Scientist: How does a nanobody grip a surface where tyrosines and aliphatic side chains lie among charges that are costly to strip of water? That is the problem posed by Rpo5, a subunit of the DNA-directed RNA polymerase of Thermococcus kodakarensis.

The target sequence is MAAKKEFNIFDHVLVPEHRILSEEEKEELLKKYRIRISQLPQIKASDPAVVALGAKPGDVIEIKRKSPTAGYYYYYRLVVED

The starting nanobody is QVQLVESGGGMVQPGGSLRLSCAASGFTFMFYGMHWVRRAPGKGPEWVSTIGPFDGPTSYADSVEGRFTISRDNAKNTLYLQMNSLKPEDTALYYCAKDTDDIYDYENGYWGQGTQVTVSS

Predicted starting complex, target first:
Amino acid sequence: MAAKKEFNIFDHVLVPEHRILSEEEKEELLKKYRIRISQLPQIKASDPAVVALGAKPGDVIEIKRKSPTAGYYYYYRLVVED
Amino acid sequence: QVQLVESGGGMVQPGGSLRLSCAASGFTFMFYGMHWVRRAPGKGPEWVSTIGPFDGPTSYADSVEGRFTISRDNAKNTLYLQMNSLKPEDTALYYCAKDTDDIYDYENGYWGQGTQVTVSS
């Protein structure tokens, strides 16, 4: 059975907070979870969030996402060329 | 292709417990936030719980906090919901849901066909 997009379970969020990881932070992330940088989900260099940060291909950005109740969790994306 | 398969539902008396599982495939599970959503008879969808990527923080709807525990096993690509002290009001079809890849799109996601939980005497 294929998973499908069916329901809106969160309030609308326009633009999440985000920042570029330092090289040390990037290395710590990869080591902690035993992953290679190429395994990270990607974001295009032309994406508005990437452009706003001045991030370049090869950078890893951290994206803050609100949980429905008040906490936060973080996504990570590798910036790649368009 | 993203696939999410819920299991572990069933019939239980009030005060009982169930553990739901959601087997995920078609994406790198540990990078995504995951959720449980339920739909009770005659009602729209209700968010139940969320766990963030990796070891994520967890969060819960007020109606289930203290009774339900969300967890994930990233090595097995499996999401869980431990439901304790079940009430008739918890009767619903329970869905496992994955965040989209689109960082701007909180309204849409992937989810499975659900697993039925029925709590009655």

Colleague: All structures and binding effects here are computed, not measured. Numbering runs sequentially along each chain, without an antibody scheme. Every substitution is in the binder, and each design builds on the running best.

Scientist: In CDR2, D55 only grazes target K32 and Y33. Is the binder improved by D55Q?

Colleague: It appears not; predicted binding worsens. No reliable pose emerges, and such faint contacts don't explain the loss.

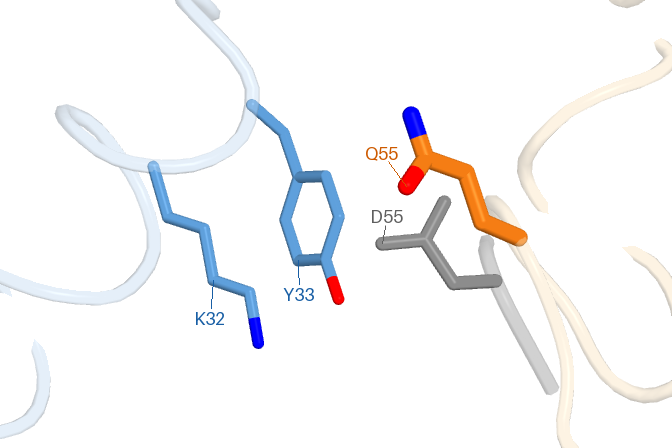
D55Q beside target K32 and Y33, with the old side chain gray, the new one orange and target residues blue. Each close-up shows one of several predicted models, with close polar atoms joined by dashes; the discussion ignores those that don't recur across predictions.

Scientist: In CDR3, Y106 rests against target V13 and R65, and N108 against target K5. Is Y106W+N108E worth it?

Colleague: Probably not; binding is predicted to fall, with some doubt. The tryptophan adds contacts with target N8, L14 and P16, and the glutamate forms a salt bridge with target K4. Framework V37 leaves target I9, but the contacts offer no clear explanation.

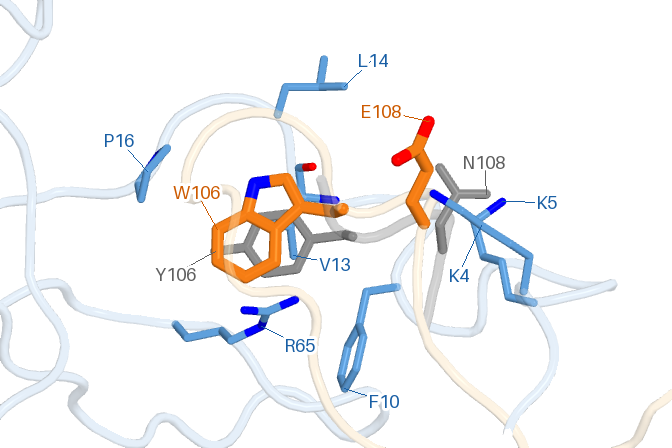
Y106W+N108E with target K4, K5, V13, L14, P16 and R65.

Scientist: G52 in CDR2 brushes target Y73, and T100 in CDR3 brushes target R77. Is binding lost with G52M+T100W?

Colleague: Yes, predicted binding declines sharply, with no credible pose. There may be too little room for one or both larger side chains.

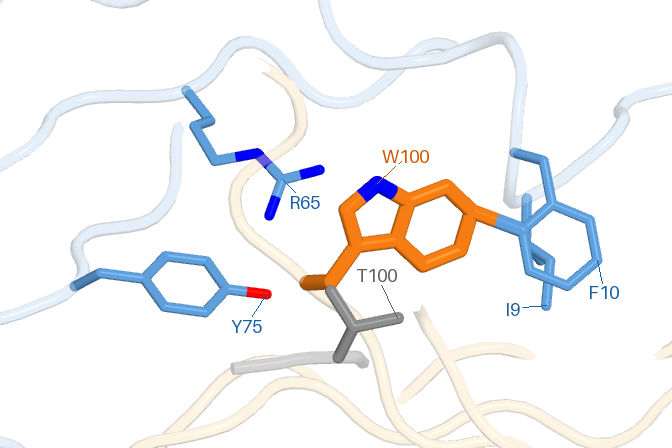
T100W with target I9, F10, R65 and Y75.

Scientist: Y32 in CDR1 lightly touches target P41, Y75 and R77. Does Y32E improve binding, or is it a liability?

Colleague: It's a predicted liability, and the pose is uncertain. Despite the nearby arginine, the proline and tyrosine may prefer a ring to a carboxylate.

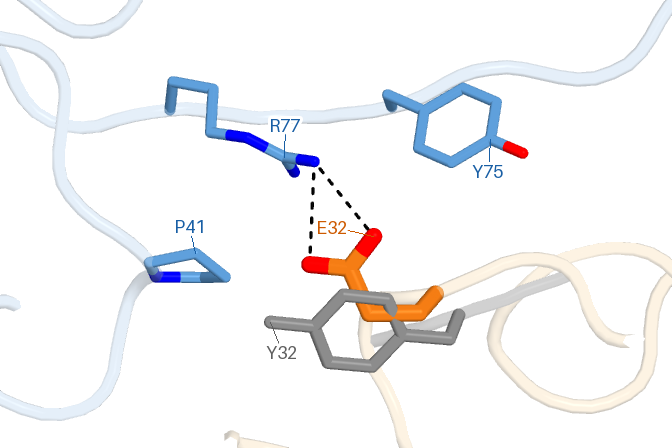
Y32E with target P41, Y75 and R77.

Scientist: F31 in CDR1 sits against target I35, Q39, L40 and P41. Binder Y106 meets target V13 and R65, and binder E107 meets target N8. Does F31R+Y106I+E107H weaken or strengthen binding?

Colleague: It greatly weakens predicted binding, leaving no dependable pose. Charge on a mostly nonpolar patch could be costly, though any of the three might be responsible.

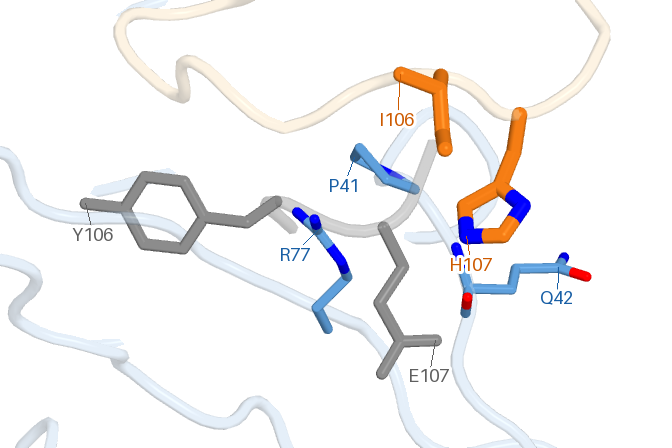
Y106I+E107H with target P41, Q42 and R77, the old binder overlaid on the new pose.

Scientist: D99 in CDR3 forms a salt bridge with target R65 and hydrogen bonds with target Y73 and Y75. Is the binder improved by D99V?

Colleague: It appears not; computed binding is far worse, without a convincing pose. Valine can make none of those polar bonds, which likely explains the drop.

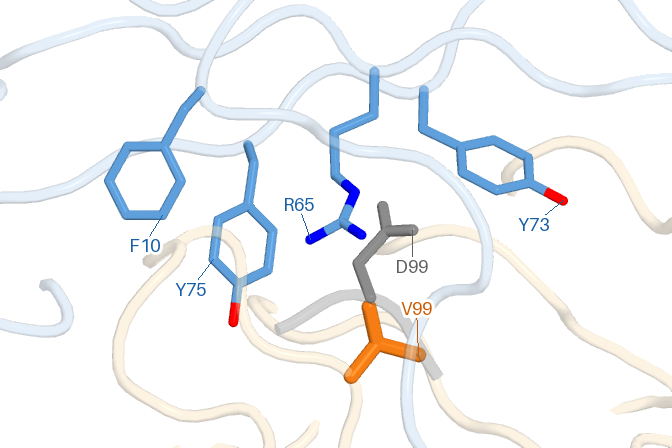
D99V with target F10, R65, Y73 and Y75.

Scientist: Back to binder D55, at the fringe of target K32 and Y33. Is D55R worth it?

Colleague: Not for binding; little change is expected, so the starting design remains the running best. The arginine lies near the like charge of target K32. Tolerating that suggests lost negative charge isn't what hurts D55Q.

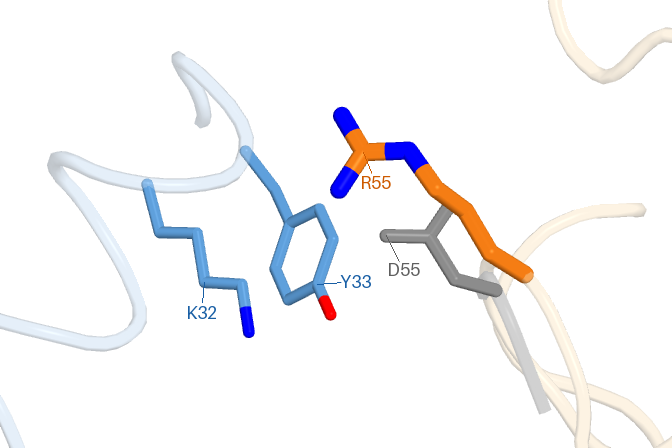
D55R with target K32 and Y33.

Scientist: H35 in CDR1 leans on target I9 and F10, while G109 in CDR3 shares a backbone hydrogen bond with target K5. Is binding lost with H35I+G109Q?

Colleague: Yes, modelled binding declines, and the pose is unresolved. Losing histidine's shape or glycine's flexibility could matter, but the effects can't be separated.

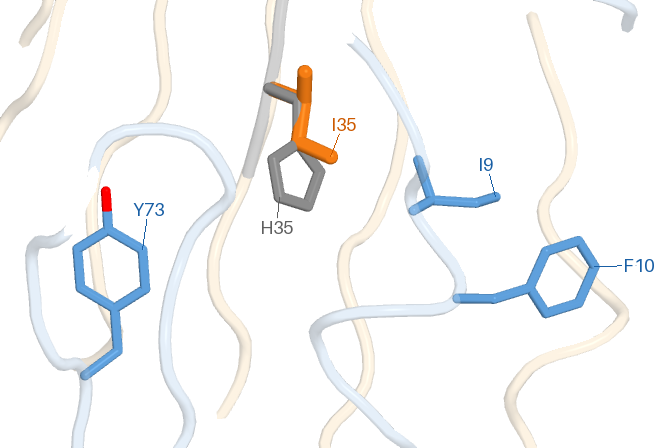
H35I with target I9, F10 and Y73.

Scientist: Binder Y32 only skims target P41, Y75 and R77. Does Y32W improve binding, or is it a liability?

Colleague: It improves predicted binding and becomes the running best. Tryptophan settles against target Y75, probably because its larger ring system spans the gap. Binder I103 also gains contacts with target R65 and Y75, although binder Y104 releases target D47.

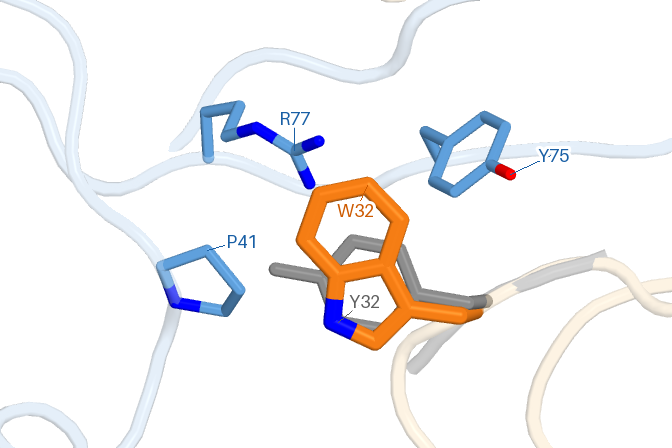
Y32W with target P41, Y75 and R77.

Scientist: With that tryptophan against target Y75, does W32V weaken or strengthen binding?

Colleague: It weakens computed binding, so the tryptophan stays. The pose shifts and valine scarcely reaches target Y75, supporting the idea that a broad aromatic face suits this position.

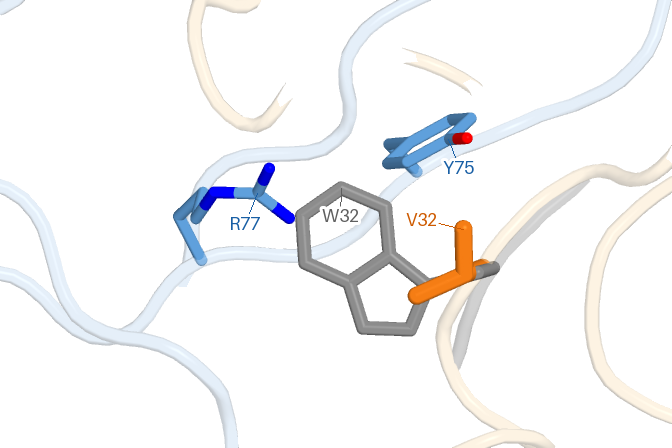
W32V with target Y75 and R77.

Scientist: In CDR2, G52 grazes target Y73, and F54 nestles against target Y33, I35 and Y76. Is the binder improved by G52L+F54N?

Colleague: It appears not; predicted binding worsens greatly, with no trustworthy pose. Leucine may crowd the loop, or asparagine may cover the hydrophobic patch poorly.

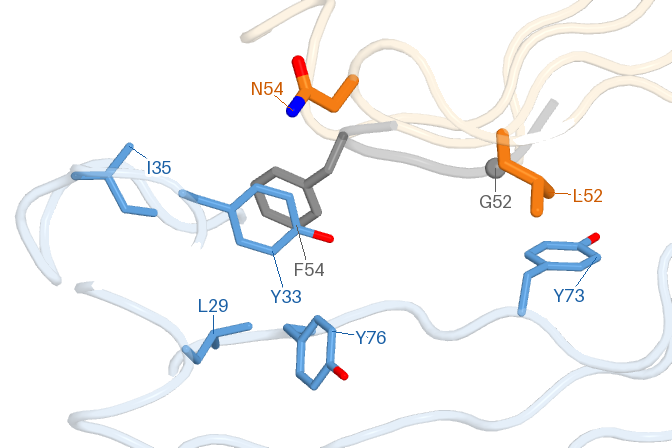
G52L+F54N with target L29, Y33, I35, Y73 and Y76.

Scientist: Binder G109 has that backbone bond to target K5. Is G109D worth it?

Colleague: Not for binding; no real change is expected, and it isn't kept. In a shifted pose, aspartate pairs with target R65, while binder V2 and L4 leave target A2. The gains and losses may cancel.

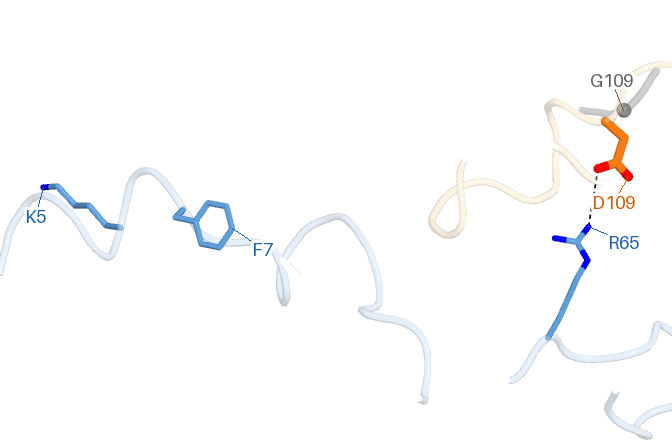
G109D with target K5, F7 and R65.

Scientist: T50 in CDR2 touches target Y73. Binder Y106 now contacts target F10, P16 and R65 and hydrogen-bonds to the target's K66 backbone. Is binding lost with T50W+Y106W?

Colleague: Yes, a steep decline is predicted, and no pose is reliable. Excess bulk is plausible, though neither tryptophan can be blamed alone.

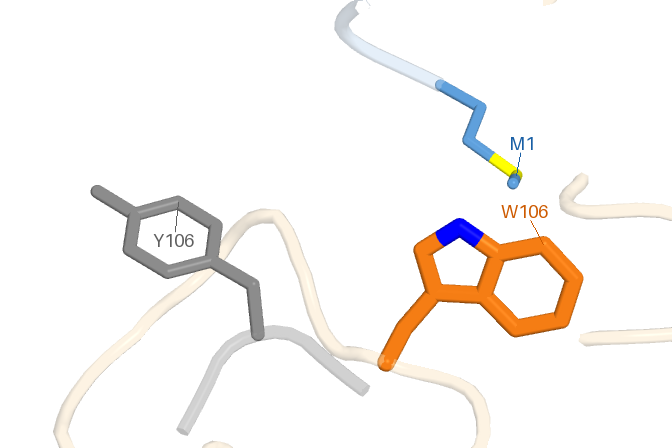
Y106W with target M1, the old binder overlaid on the new pose.

Scientist: Binder F31 covers target Q39, L40 and P41; binder F54 covers target Y33, I35 and Y76; and binder G109 bonds to target K5. Does F31L+F54L+G109L improve binding, or is it a liability?

Colleague: It improves modelled binding, and all three enter the running best. L31 keeps the same partners, L54 keeps target Y33 and Y76, and L109 has no stable contact. The pose shifts, and binder S59 gains hydrogen bonds to target T69 and A70. Smaller hydrophobes may allow better seating, but no single substitution earns the credit.

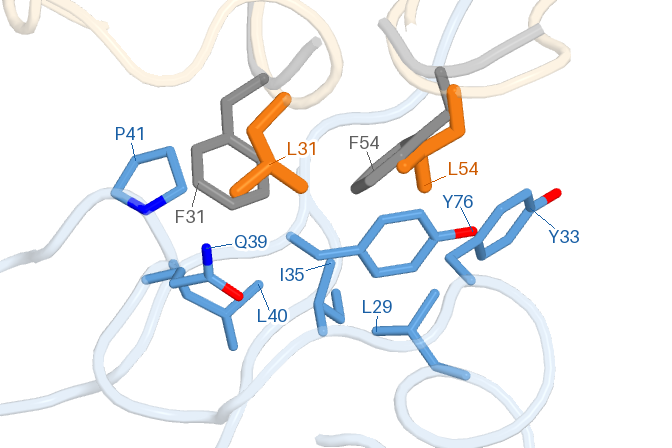
F31L+F54L with target Y33, I35, Q39, L40, P41 and Y76.

Scientist: Binder L31 meets target Q39, L40 and P41. Y104 in CDR3 touches target V15 and hydrogen-bonds to target D47 and the A49 backbone. Does L31V+Y104H weaken or strengthen binding?

Colleague: It strengthens predicted binding and becomes the running best. Valine retains target L40 and P41, and histidine keeps the bond to target D47. Binder T50 and I103 gain target S67 and I43 respectively, while binder D99 and D101 lose salt bridges. The smaller pair may fit better, though their shares are unknown.

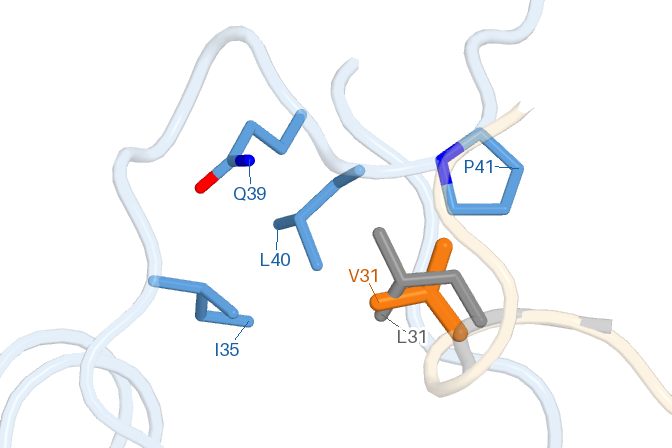
L31V with target I35, Q39, L40 and P41.

Scientist: Which design is best overall?

Colleague: The one carrying F31V+Y32W+F54L+Y104H+G109L. It is predicted to bind far better than the start, with moderate confidence in its interface.

Its sequence is QVQLVESGGGMVQPGGSLRLSCAASGFTFMVWGMHWVRRAPGKGPEWVSTIGPLDGPTSYADSVEGRFTISRDNAKNTLYLQMNSLKPEDTALYYCAKDTDDIHDYENLYWGQGTQVTVSS

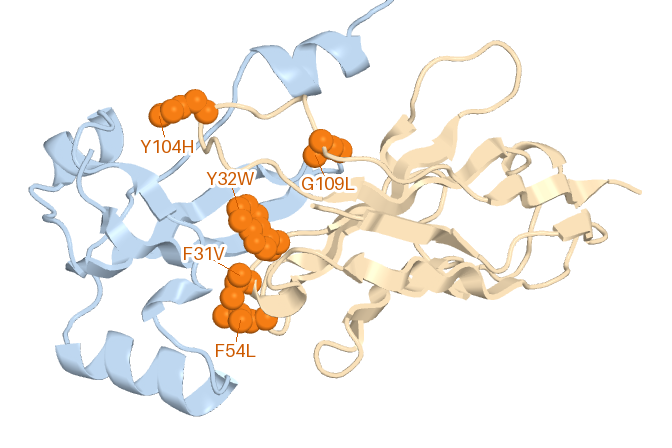
The final complex, with the target pale blue, the binder pale orange and side chains that differ from the start as orange spheres.

Scientist: So what does this target want from a binder?

Colleague: The predictions favor a grip centered on the target strand bearing Y73 and Y75, with a large aromatic at binder position 32 and aspartate at 99. That aspartate's hydrogen bonds may matter more than its salt bridge, which the best design lacks.

Around this center, they favor modest hydrophobes at binder position 31, facing target L40 and P41, and at 54, facing target Y33 and Y76. Binder position 104 supplies a hydrogen bond to target D47, while the small hydroxyl residues T50 and S59 on the binder engage target S67. These preferences are less certain, since they rest on combined substitutions or contacts alone.

The predictions argue against glutamate or valine at binder position 32, valine at 99 and glutamine at 55. More tentatively, they disfavor bulk at 50, 52 and 100, tryptophan at 106, and polar replacements at 31 and 54. A new salt bridge is not enough to expect tighter binding.